# Interface mutations in an antibody Fv designed against a bacterial thioesterase domain-containing protein

A lysine on a helix near the N terminus marked the binding site on the target, a bacterial thioesterase domain-containing protein. The site extended across strands and loops rich in charged residues. All structures and binding effects described here were model predictions, and experiments might show otherwise.

Target sequence: MTTFDKTAASALLKSAPAPWVQDLDLSVESLTADGAVLRMRFSDKLCRDNGVVCGQALMSFADTAMILAVASAAGGYFPMTTVDQTIHFMRPAMKSDVLAEARVVRLGKTMAYGSVSLRTDGDERPVAMAQTAYALLRDAK

Starting Fv: VH: EVTLKESGPALVKPTQTLTLTCTFSGFSLSKFKMLVGWIRQPPGKALEWLANINYLDRKGYNPSLKNRLTISKDTSKNQVVLTMTNMDPVDTATYYCARGKYDILDVWGQGTMVTVSS VL: DIQMTQSPSSLSASVGDRVTITCLASEDIDRNLAWYQQKPGKAPKLLIYAADKLYSGVPSRFSGSGSGTDYTLTISSLQPEDFATYYCQQRFNTPWTFGGGTKVEIK

Predicted complex (target, then binder):
């Protein structure tokens, strides 16, 4: 039984991120023991010309999704800091909600590693893929 | 084209164990990321979720029934199996299996009616 | 458990009418809501997911809206094939509870 459920995750998305990250309009689709699936709802404000969702939104989405995945795997949210994120933009995300499937690859004592696959709603082909690492501050002083 | 078919007994006596099988056609359980769930509907009543299992063999159970339910997957037979112990007349219902991506259940079987009586 | 209160429990309408069905969750479900259509003797069919996303192949006369605890299914111009029972389901937390249903009947 995990103490970090969808209620906790949803509350976290609405309060903890910077206001502009909250403006991505994120919701939790699925939360499992080692991962999370989130939705970023389409909005013209997230787009560059021609309805293409901008890379900055996709990068911020991937980072946020992975934090929830780590919190789920750890059984609760705690402070952590992004060490790195490598993201490949492979296809445009055109006028669509974007789904992020975040998975914890390894959860250690001081570091967590994971991956995020981003896709448009209804299309299994990724528009972007990310590899991530986080420093875990479980006993922050 | 994916189809699901539920199979199992139409009549079960009280206290017996019900075993229901959901068989997939036009699709392989071993090759795709999917969630399979079981839902029941007593005659004239609302739908009730029972259990689900995903492609990573992660399982969820309705807490009110969790001690009576077991869900499993047999990828060699392309089947998902639900077992429900200690059946009671109140468990009389149509039982459905359904599949989908993540928590969205978009393809349902036709359902199988299970009557629990002496 | 999250309770889903669906209203009305039944309604009568004519072909061409605009029909509105509501679903009230006992707590915020963050738009994790699906709508299903069920005809007698048949399995439910998915209409709407994520509160407002139209499932593939579903006619555009169906739409969903809402956030927080209050959600609505709208049929903009009722067709003969739309006489059925409609259910909402929250997918926010287990158990994945359904509303009690709304039976839409011919007037």
């Amino acid at each position: 039984m995990t103490t970090f459920d969808k209620t906790a995750a949803s509350a976290l998305l609405k309060s903890a991120p910077a206001p502009w990250v909250q403006d991505l309009d994120l919701s939790v689709e699925s939360l499992t023991a080692d991962g999370a699936v989130l939705r970023m709802r389409f909005s013209d404000k997230l787009c560059r010309d021609n309805g293409v969702v901008c890379g900055q939104a996709l990068m911020s989405f991937a980072d946020t999704a992975m934090i929830l995945a780590v919190a789920s795997a750890a059984g609760g949210y705690f402070p952590m800091t992004t060490v790195d994120q490598t993201i490949h933009f492979m296809r445009p995300a055109m006028k669509s909600d974007v789904l992020a499937e975040a998975r914890v690859v390894r959860l250690g004592k001081t570091m967590a590693y994971g991956s995020v696959s981003l896709r448009t709603d209804g299309d299994e082909r990724p528009v972007a893929m990310a590899q991530t690492a986080y420093a875990l501050l479980r006993d922050a002083k | 084209e994916v189809t699901l078919k539920e199979s199992g007994p139409a009549l079960v006596k009280p206290t017996q164990t019900l075993t229901l099988t959901c068989t997939f056609s036009g699709f392989s359980l071993s090759k795709f990321k999917m969630l399979v769930g079981w839902i029941r509907q007593p005659p004239g009543k609302a739908l009730e979720w029972l259990a689900n299992i995903n492609y990573l063999d992660r399982k969820g159970y309705n807490p009110s029934l969790k001690n009576r339910l077991t869900i499993s997957k047999d990828t060699s037979k392309n089947q998902v199996v639900l077992t429900m112990t200690n059946m009671d007349p109140v468990d009389t219902a149509t039982y459905y299996c359904a599949r989908g991506k993540y928590d969205i259940l978009d393809v349902w079987g036709q359902g199988t009616m299970v009557t629990v009586s002496s | 458990d999250i309770q889903m209160t669906q209203s009305p429990s039944s309604l009568s309408a004519s072909v061409g009418d605009r029909v509105t069905i509501t679903c009230l969750a006992s707590e915020d479900i963050d738009r994790n809501l699906a709508w299903y259509q069920q005809k007698p003797g048949k399995a439910p069919k998915l209409l709407i997911y994520a509160a407002d996303k139209l499932y593939s192949g579903v006619p555009s006369r169906f739409s969903g809206s809402g956030s927080g605890t209050d959600y609505t299914l709208t049929i903009s111009s009722l067709q003969p094939e739309d006489f059925a029972t409609y259910y909402c389901q929250q997918r926010f937390n287990t158990p994945w509870t359904f509303g009690g249903g709304t039976k839409v009947e011919i007037k």

Residues were numbered sequentially along each chain, not by an antibody scheme.

## 1. Heavy-chain D103L/light-chain D30I

Heavy-chain Asp103 formed a salt bridge with target Lys6, while light-chain Asp30 paired with target Lys14 and hydrogen-bonded to Ser10. Compared with the starting design, D103L/D30I was predicted to bind far worse and was dropped. No reliable pose emerged, but placing two hydrophobic side chains against polar partners may have been too costly.

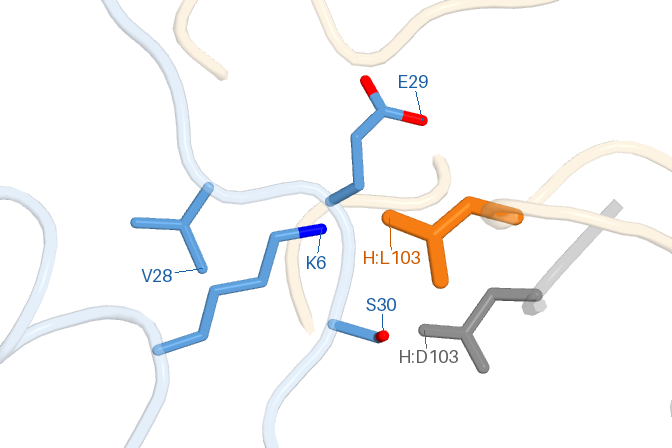
Heavy-chain D103L (old side chain gray, new orange) is shown with target Lys6, Val28, Glu29 and Ser30 (blue). Throughout, dashed lines are the polar contacts of just the one model drawn; the description keeps to bonds found in a majority of the models.

## 2. Heavy-chain L56Y/light-chain D52F

Heavy-chain Leu56 grazed target Asp34, and light-chain Asp52 formed a salt bridge with target Arg41. Judged against the starting design, L56Y/D52F conferred greatly diminished predicted binding and was discarded. The complex could not be modelled confidently; the lost ion pair or the added bulk may have contributed.

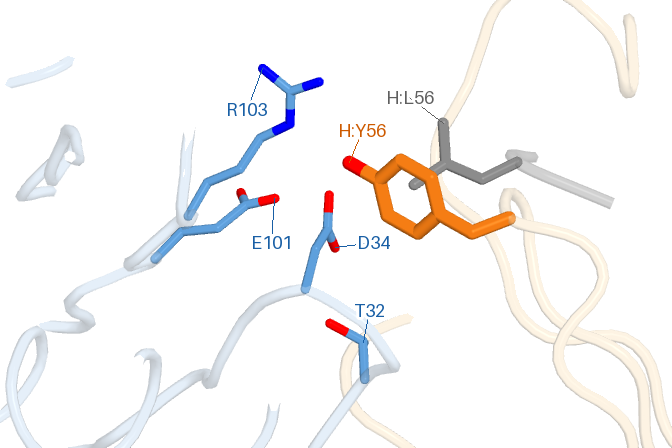
Heavy-chain L56Y is shown with target Thr32, Asp34, Glu101 and Arg103.

## 3. Light-chain A50Y

Light-chain Ala50 hydrogen-bonded through its backbone to target Arg41. For A50Y, computed affinity was weaker, so alanine stayed. The tyrosine hydrogen-bonded to target Ser27 and lay against Ser27 and Arg39, but the Arg41 bond disappeared, perhaps because the ring displaced the loop.

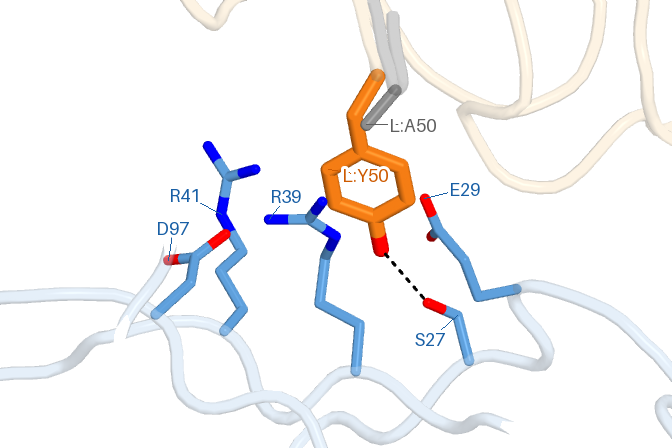
Light-chain A50Y is shown with target Ser27, Arg39 and Arg41.

## 4. Light-chain N32D/N93D

Light-chain Asn32 lightly contacted target Lys6 and Val28, and light-chain Asn93 hydrogen-bonded to target Thr7. N32D/N93D weakened predicted binding and was rejected, although light-chain Asp32 gained a salt bridge to Lys6 and the Thr7 bond survived. The contacts did not explain the loss; desolvating two carboxylates was one possible cost.

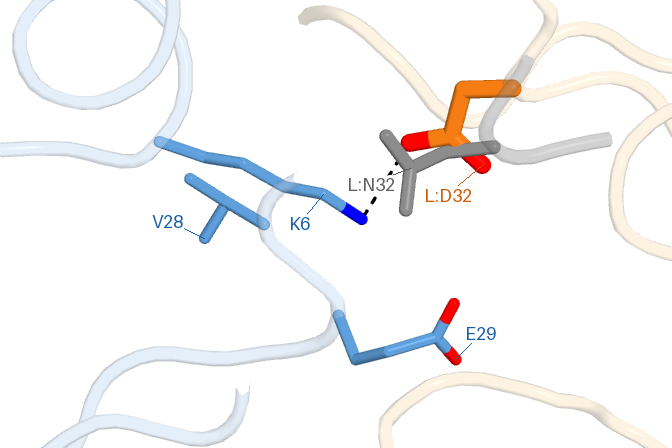
Light-chain N32D is shown with target Lys6, Val28 and Glu29.

## 5. Light-chain D30S/K53F

Light-chain Asp30 engaged target Ser10 and Lys14, while light-chain Lys53 paired with target Asp97 near the like-charged Arg41. Compared with the starting design, D30S/K53F was predicted to bind far worse and was set aside. It yielded no dependable pose, though removing two salt bridges was a plausible cause.

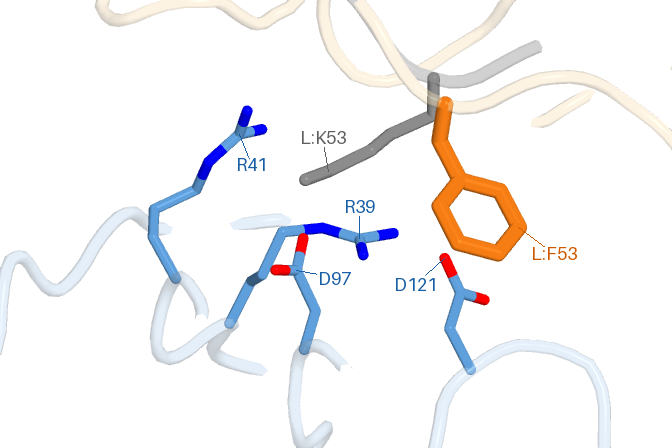
Light-chain K53F is shown with target Arg39, Arg41, Asp97 and Asp121.

## 6. Light-chain R31Y/F92E

Light-chain Arg31 paired with target Asp25 and rested on Arg41, while light-chain Phe92 covered target Lys6, Thr7 and Ser10. Relative to the starting design, R31Y/F92E conferred diminished modelled binding and was not kept. The tyrosine retained Arg41 packing and hydrogen-bonded to Asp25; the glutamate bonded to Ser10, and light-chain Asn93 to target Asp5. These hydrogen bonds apparently could not replace a salt bridge and aromatic packing.

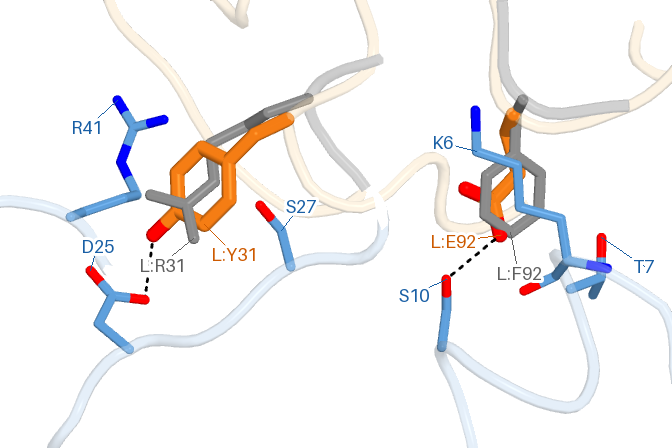
Light-chain R31Y/F92E is shown with target Lys6, Thr7, Ser10, Asp25 and Arg41.

## 7. Heavy-chain D103Y

Heavy-chain Asp103 was the salt-bridge partner of target Lys6. With D103Y, predicted affinity stayed about the same, and aspartate was retained. The tyrosine leaned on target Glu29 and heavy-chain Arg58 reached target Ala33, while heavy-chain Tyr102 lost its hydrogen bond to target Arg119. New packing seemingly offset the lost polar contacts.

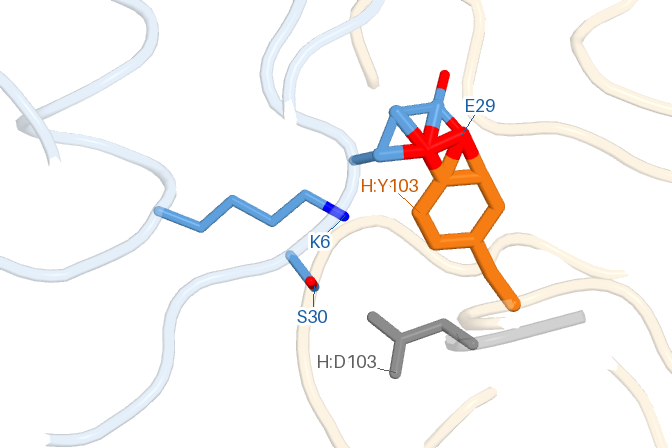
Heavy-chain D103Y is shown with target Lys6, Glu29 and Ser30.

## 8. Light-chain Y49W/F92L

Light-chain framework residue Tyr49 packed against and hydrogen-bonded to target Asp121, and light-chain Phe92 covered target Lys6, Thr7 and Ser10. Y49W/F92L greatly weakened predicted binding and was dropped. Tryptophan only skimmed target Arg39 and Asp121, and leucine missed Ser10, although light-chain Asp30 gained packing with target Lys14. A poorer fit at either position could have been responsible.

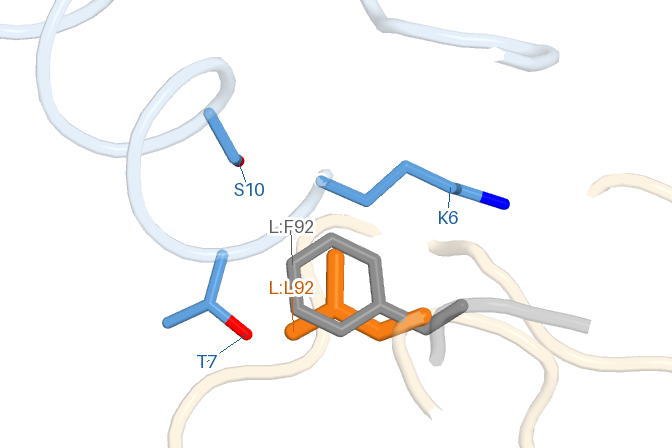
Light-chain F92L is shown with target Lys6, Thr7 and Ser10.

## 9. Heavy-chain Y102F/light-chain D30L

Heavy-chain Tyr102 lay against target Val37 and Arg119, hydrogen-bonding to the latter, and light-chain Asp30 engaged target Ser10 and Lys14. Against the starting design, computed binding of Y102F/D30L was judged far worse, and the candidate was discarded without a trustworthy pose. Every candidate that neutralized light-chain position 30 had fared similarly, suggesting that its charge mattered, although each carried a second mutation.

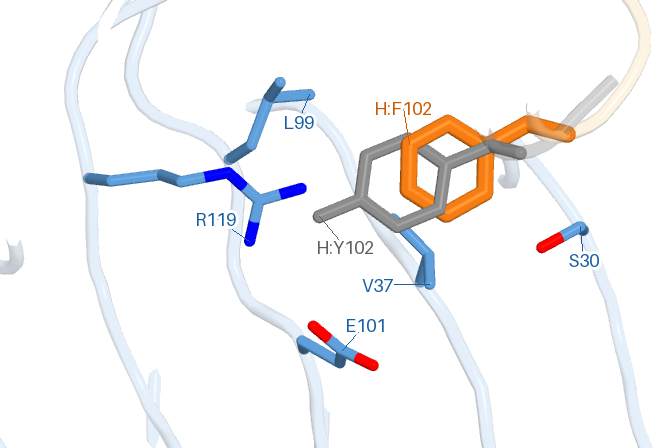
Heavy-chain Y102F is shown with target Val37, Glu101 and Arg119.

## 10. Light-chain R91Y/N93L

Light-chain Arg91 hydrogen-bonded through its backbone to target Lys6, and light-chain Asn93 bonded to target Thr7. Judged against the starting design, R91Y/N93L conferred greatly improved predicted binding and became the best design so far. The backbone bond persisted, leucine packed against target Asp5, and heavy-chain Tyr102 reached target Glu29. Less positive charge near Lys6 or the added packing may have helped, but neither mutation was tested alone.

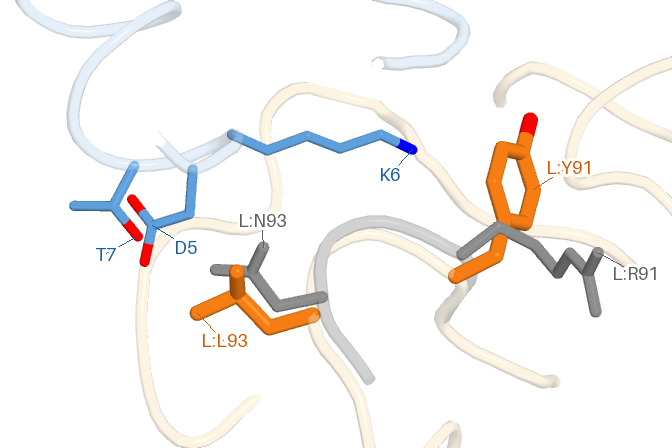
Light-chain R91Y/N93L is shown with target Asp5, Lys6 and Thr7.

## 11. Heavy-chain R58E

Heavy-chain Arg58 made marginal contact with target Leu31, Thr32 and Ala33. With R58E, computed affinity improved, and the mutation was carried forward. Glutamate settled against Thr32 and Ala33 and hydrogen-bonded to the Ala33 backbone. Further hydrogen bonds linked heavy-chain Tyr55 to target Asp34 and light-chain Asn32 to the target Val28 backbone, suggesting that the shorter side chain allowed closer seating.

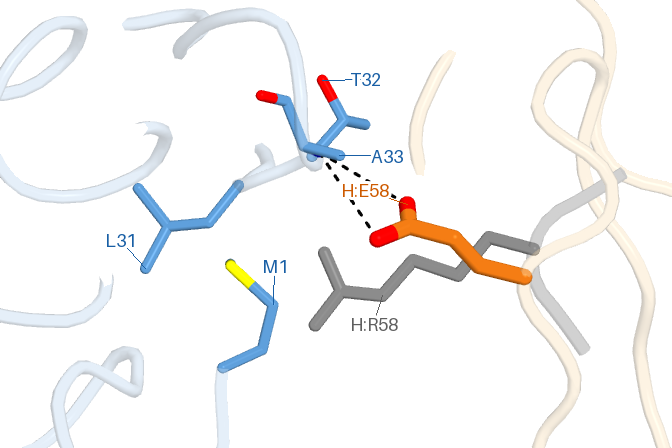
Heavy-chain R58E is shown with target Leu31, Thr32 and Ala33.

## 12. Heavy-chain D103Y

Heavy-chain Asp103 now touched target Ser30 besides pairing with Lys6. In this background, D103Y weakened predicted binding and was rejected. Tyrosine contacted both residues but could not form the salt bridge, which perhaps counted for more in the adjusted interface than it had in candidate 7.

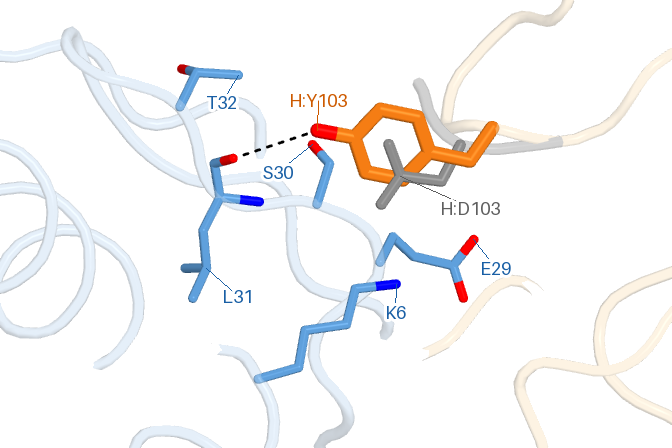
Heavy-chain D103Y is shown with target Lys6, Glu29, Ser30 and Thr32.

## 13. Heavy-chain Y102P

Heavy-chain Tyr102 rested on target Val37 and Glu101 and hydrogen-bonded to Arg119. Compared with the best design so far, Y102P was predicted to bind about equally and was not adopted. Proline contacted target Ser30, while heavy-chain Phe32 and Lys33 packed against target Glu101, possibly compensating for the missing aromatic ring.

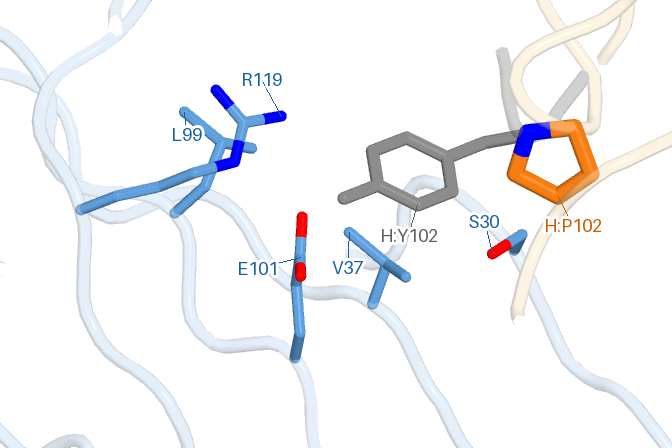
Heavy-chain Y102P is shown with target Ser30, Val37, Glu101 and Arg119.

## 14. Heavy-chain I104R/light-chain D30E

Heavy-chain Ile104 grazed target Glu29, and light-chain Asp30 hydrogen-bonded to target Ser10. Against the best design so far, I104R/D30E conferred little change in modelled binding and was not kept. Arginine paired with Glu29 but approached target Arg39. Glutamate paired with target Lys14 and touched Ser10, which light-chain Phe92 no longer covered. Repulsion and lost contacts may have cancelled the new salt bridges.

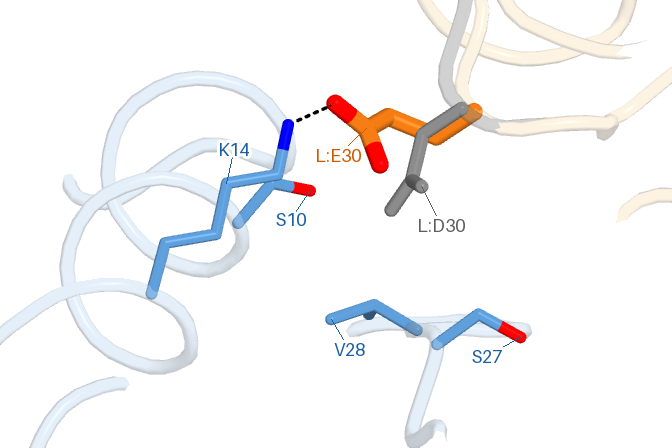
Light-chain D30E is shown with target Ser10 and Lys14.

## 15. Light-chain R31S/Y91E

Light-chain Arg31 engaged target Asp25 and Arg41, and the light-chain Tyr91 backbone bonded to target Lys6. For R31S/Y91E, predicted affinity was far weaker, and the candidate was dropped. Glutamate kept the backbone bond, but serine lost Asp25 and scarcely reached Arg41, and light-chain Asn32 released target Val28. These losses probably outweighed packing gained elsewhere.

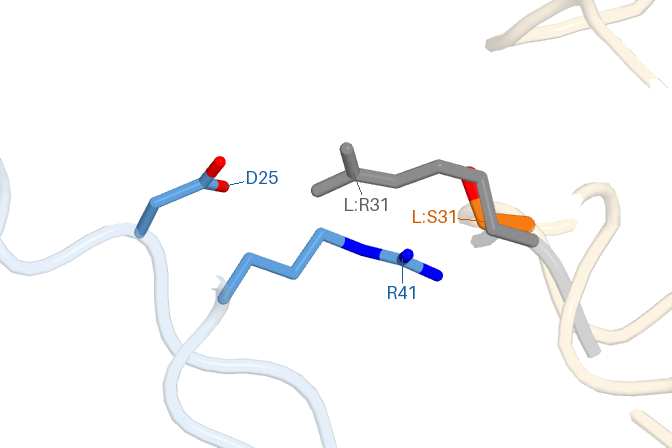
Light-chain R31S is shown with target Asp25 and Arg41.

## 16. Light-chain Y49D

Light-chain Tyr49 lay against target Asp121 and hydrogen-bonded to it. Y49D had essentially no effect on predicted binding, and tyrosine stayed. Aspartate merely brushed target Arg39, suggesting that the Asp121 contact was dispensable in this background.

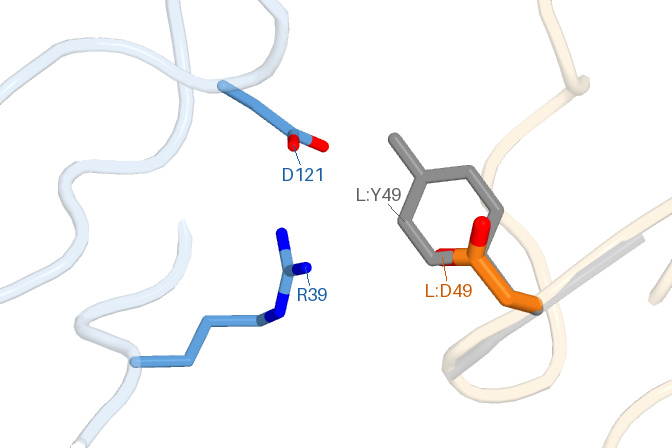
Light-chain Y49D is shown with target Arg39 and Asp121.

## Final design and predicted preferences

Candidate 11 was the best overall, combining light-chain R91Y/N93L with heavy-chain R58E. It was predicted to bind far better than the starting design, with a confidently modelled interface.

Final Fv: VH: EVTLKESGPALVKPTQTLTLTCTFSGFSLSKFKMLVGWIRQPPGKALEWLANINYLDEKGYNPSLKNRLTISKDTSKNQVVLTMTNMDPVDTATYYCARGKYDILDVWGQGTMVTVSS VL: DIQMTQSPSSLSASVGDRVTITCLASEDIDRNLAWYQQKPGKAPKLLIYAADKLYSGVPSRFSGSGSGTDYTLTISSLQPEDFATYYCQQYFLTPWTFGGGTKVEIK

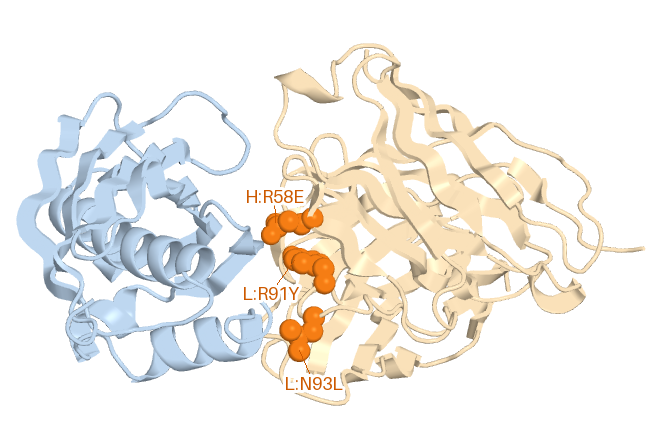
The final complex is shown with the target pale blue, the binder pale orange and the mutated side chains as orange spheres.

Along the target helix, the predictions favored light-chain Tyr91 and Leu93 together, flanking an aromatic Phe92, with acidic side chains at light-chain position 30 and, in the final background, heavy-chain position 103. Heavy-chain Glu58 suited the target backbone at Ala33. Around target Arg41, they favored a small light-chain Ala50 and, on evidence from double mutations only, the salt bridges of light-chain Arg31, Asp52 and Lys53 to target Asp25, Arg41 and Asp97, respectively.

Heavy-chain position 102 tolerated proline, and light-chain position 49 tolerated aspartate. The predictions argued against trading paired charges for hydrophobic residues, crowding light-chain position 50, or assuming that an extra salt bridge would be enough to improve a design.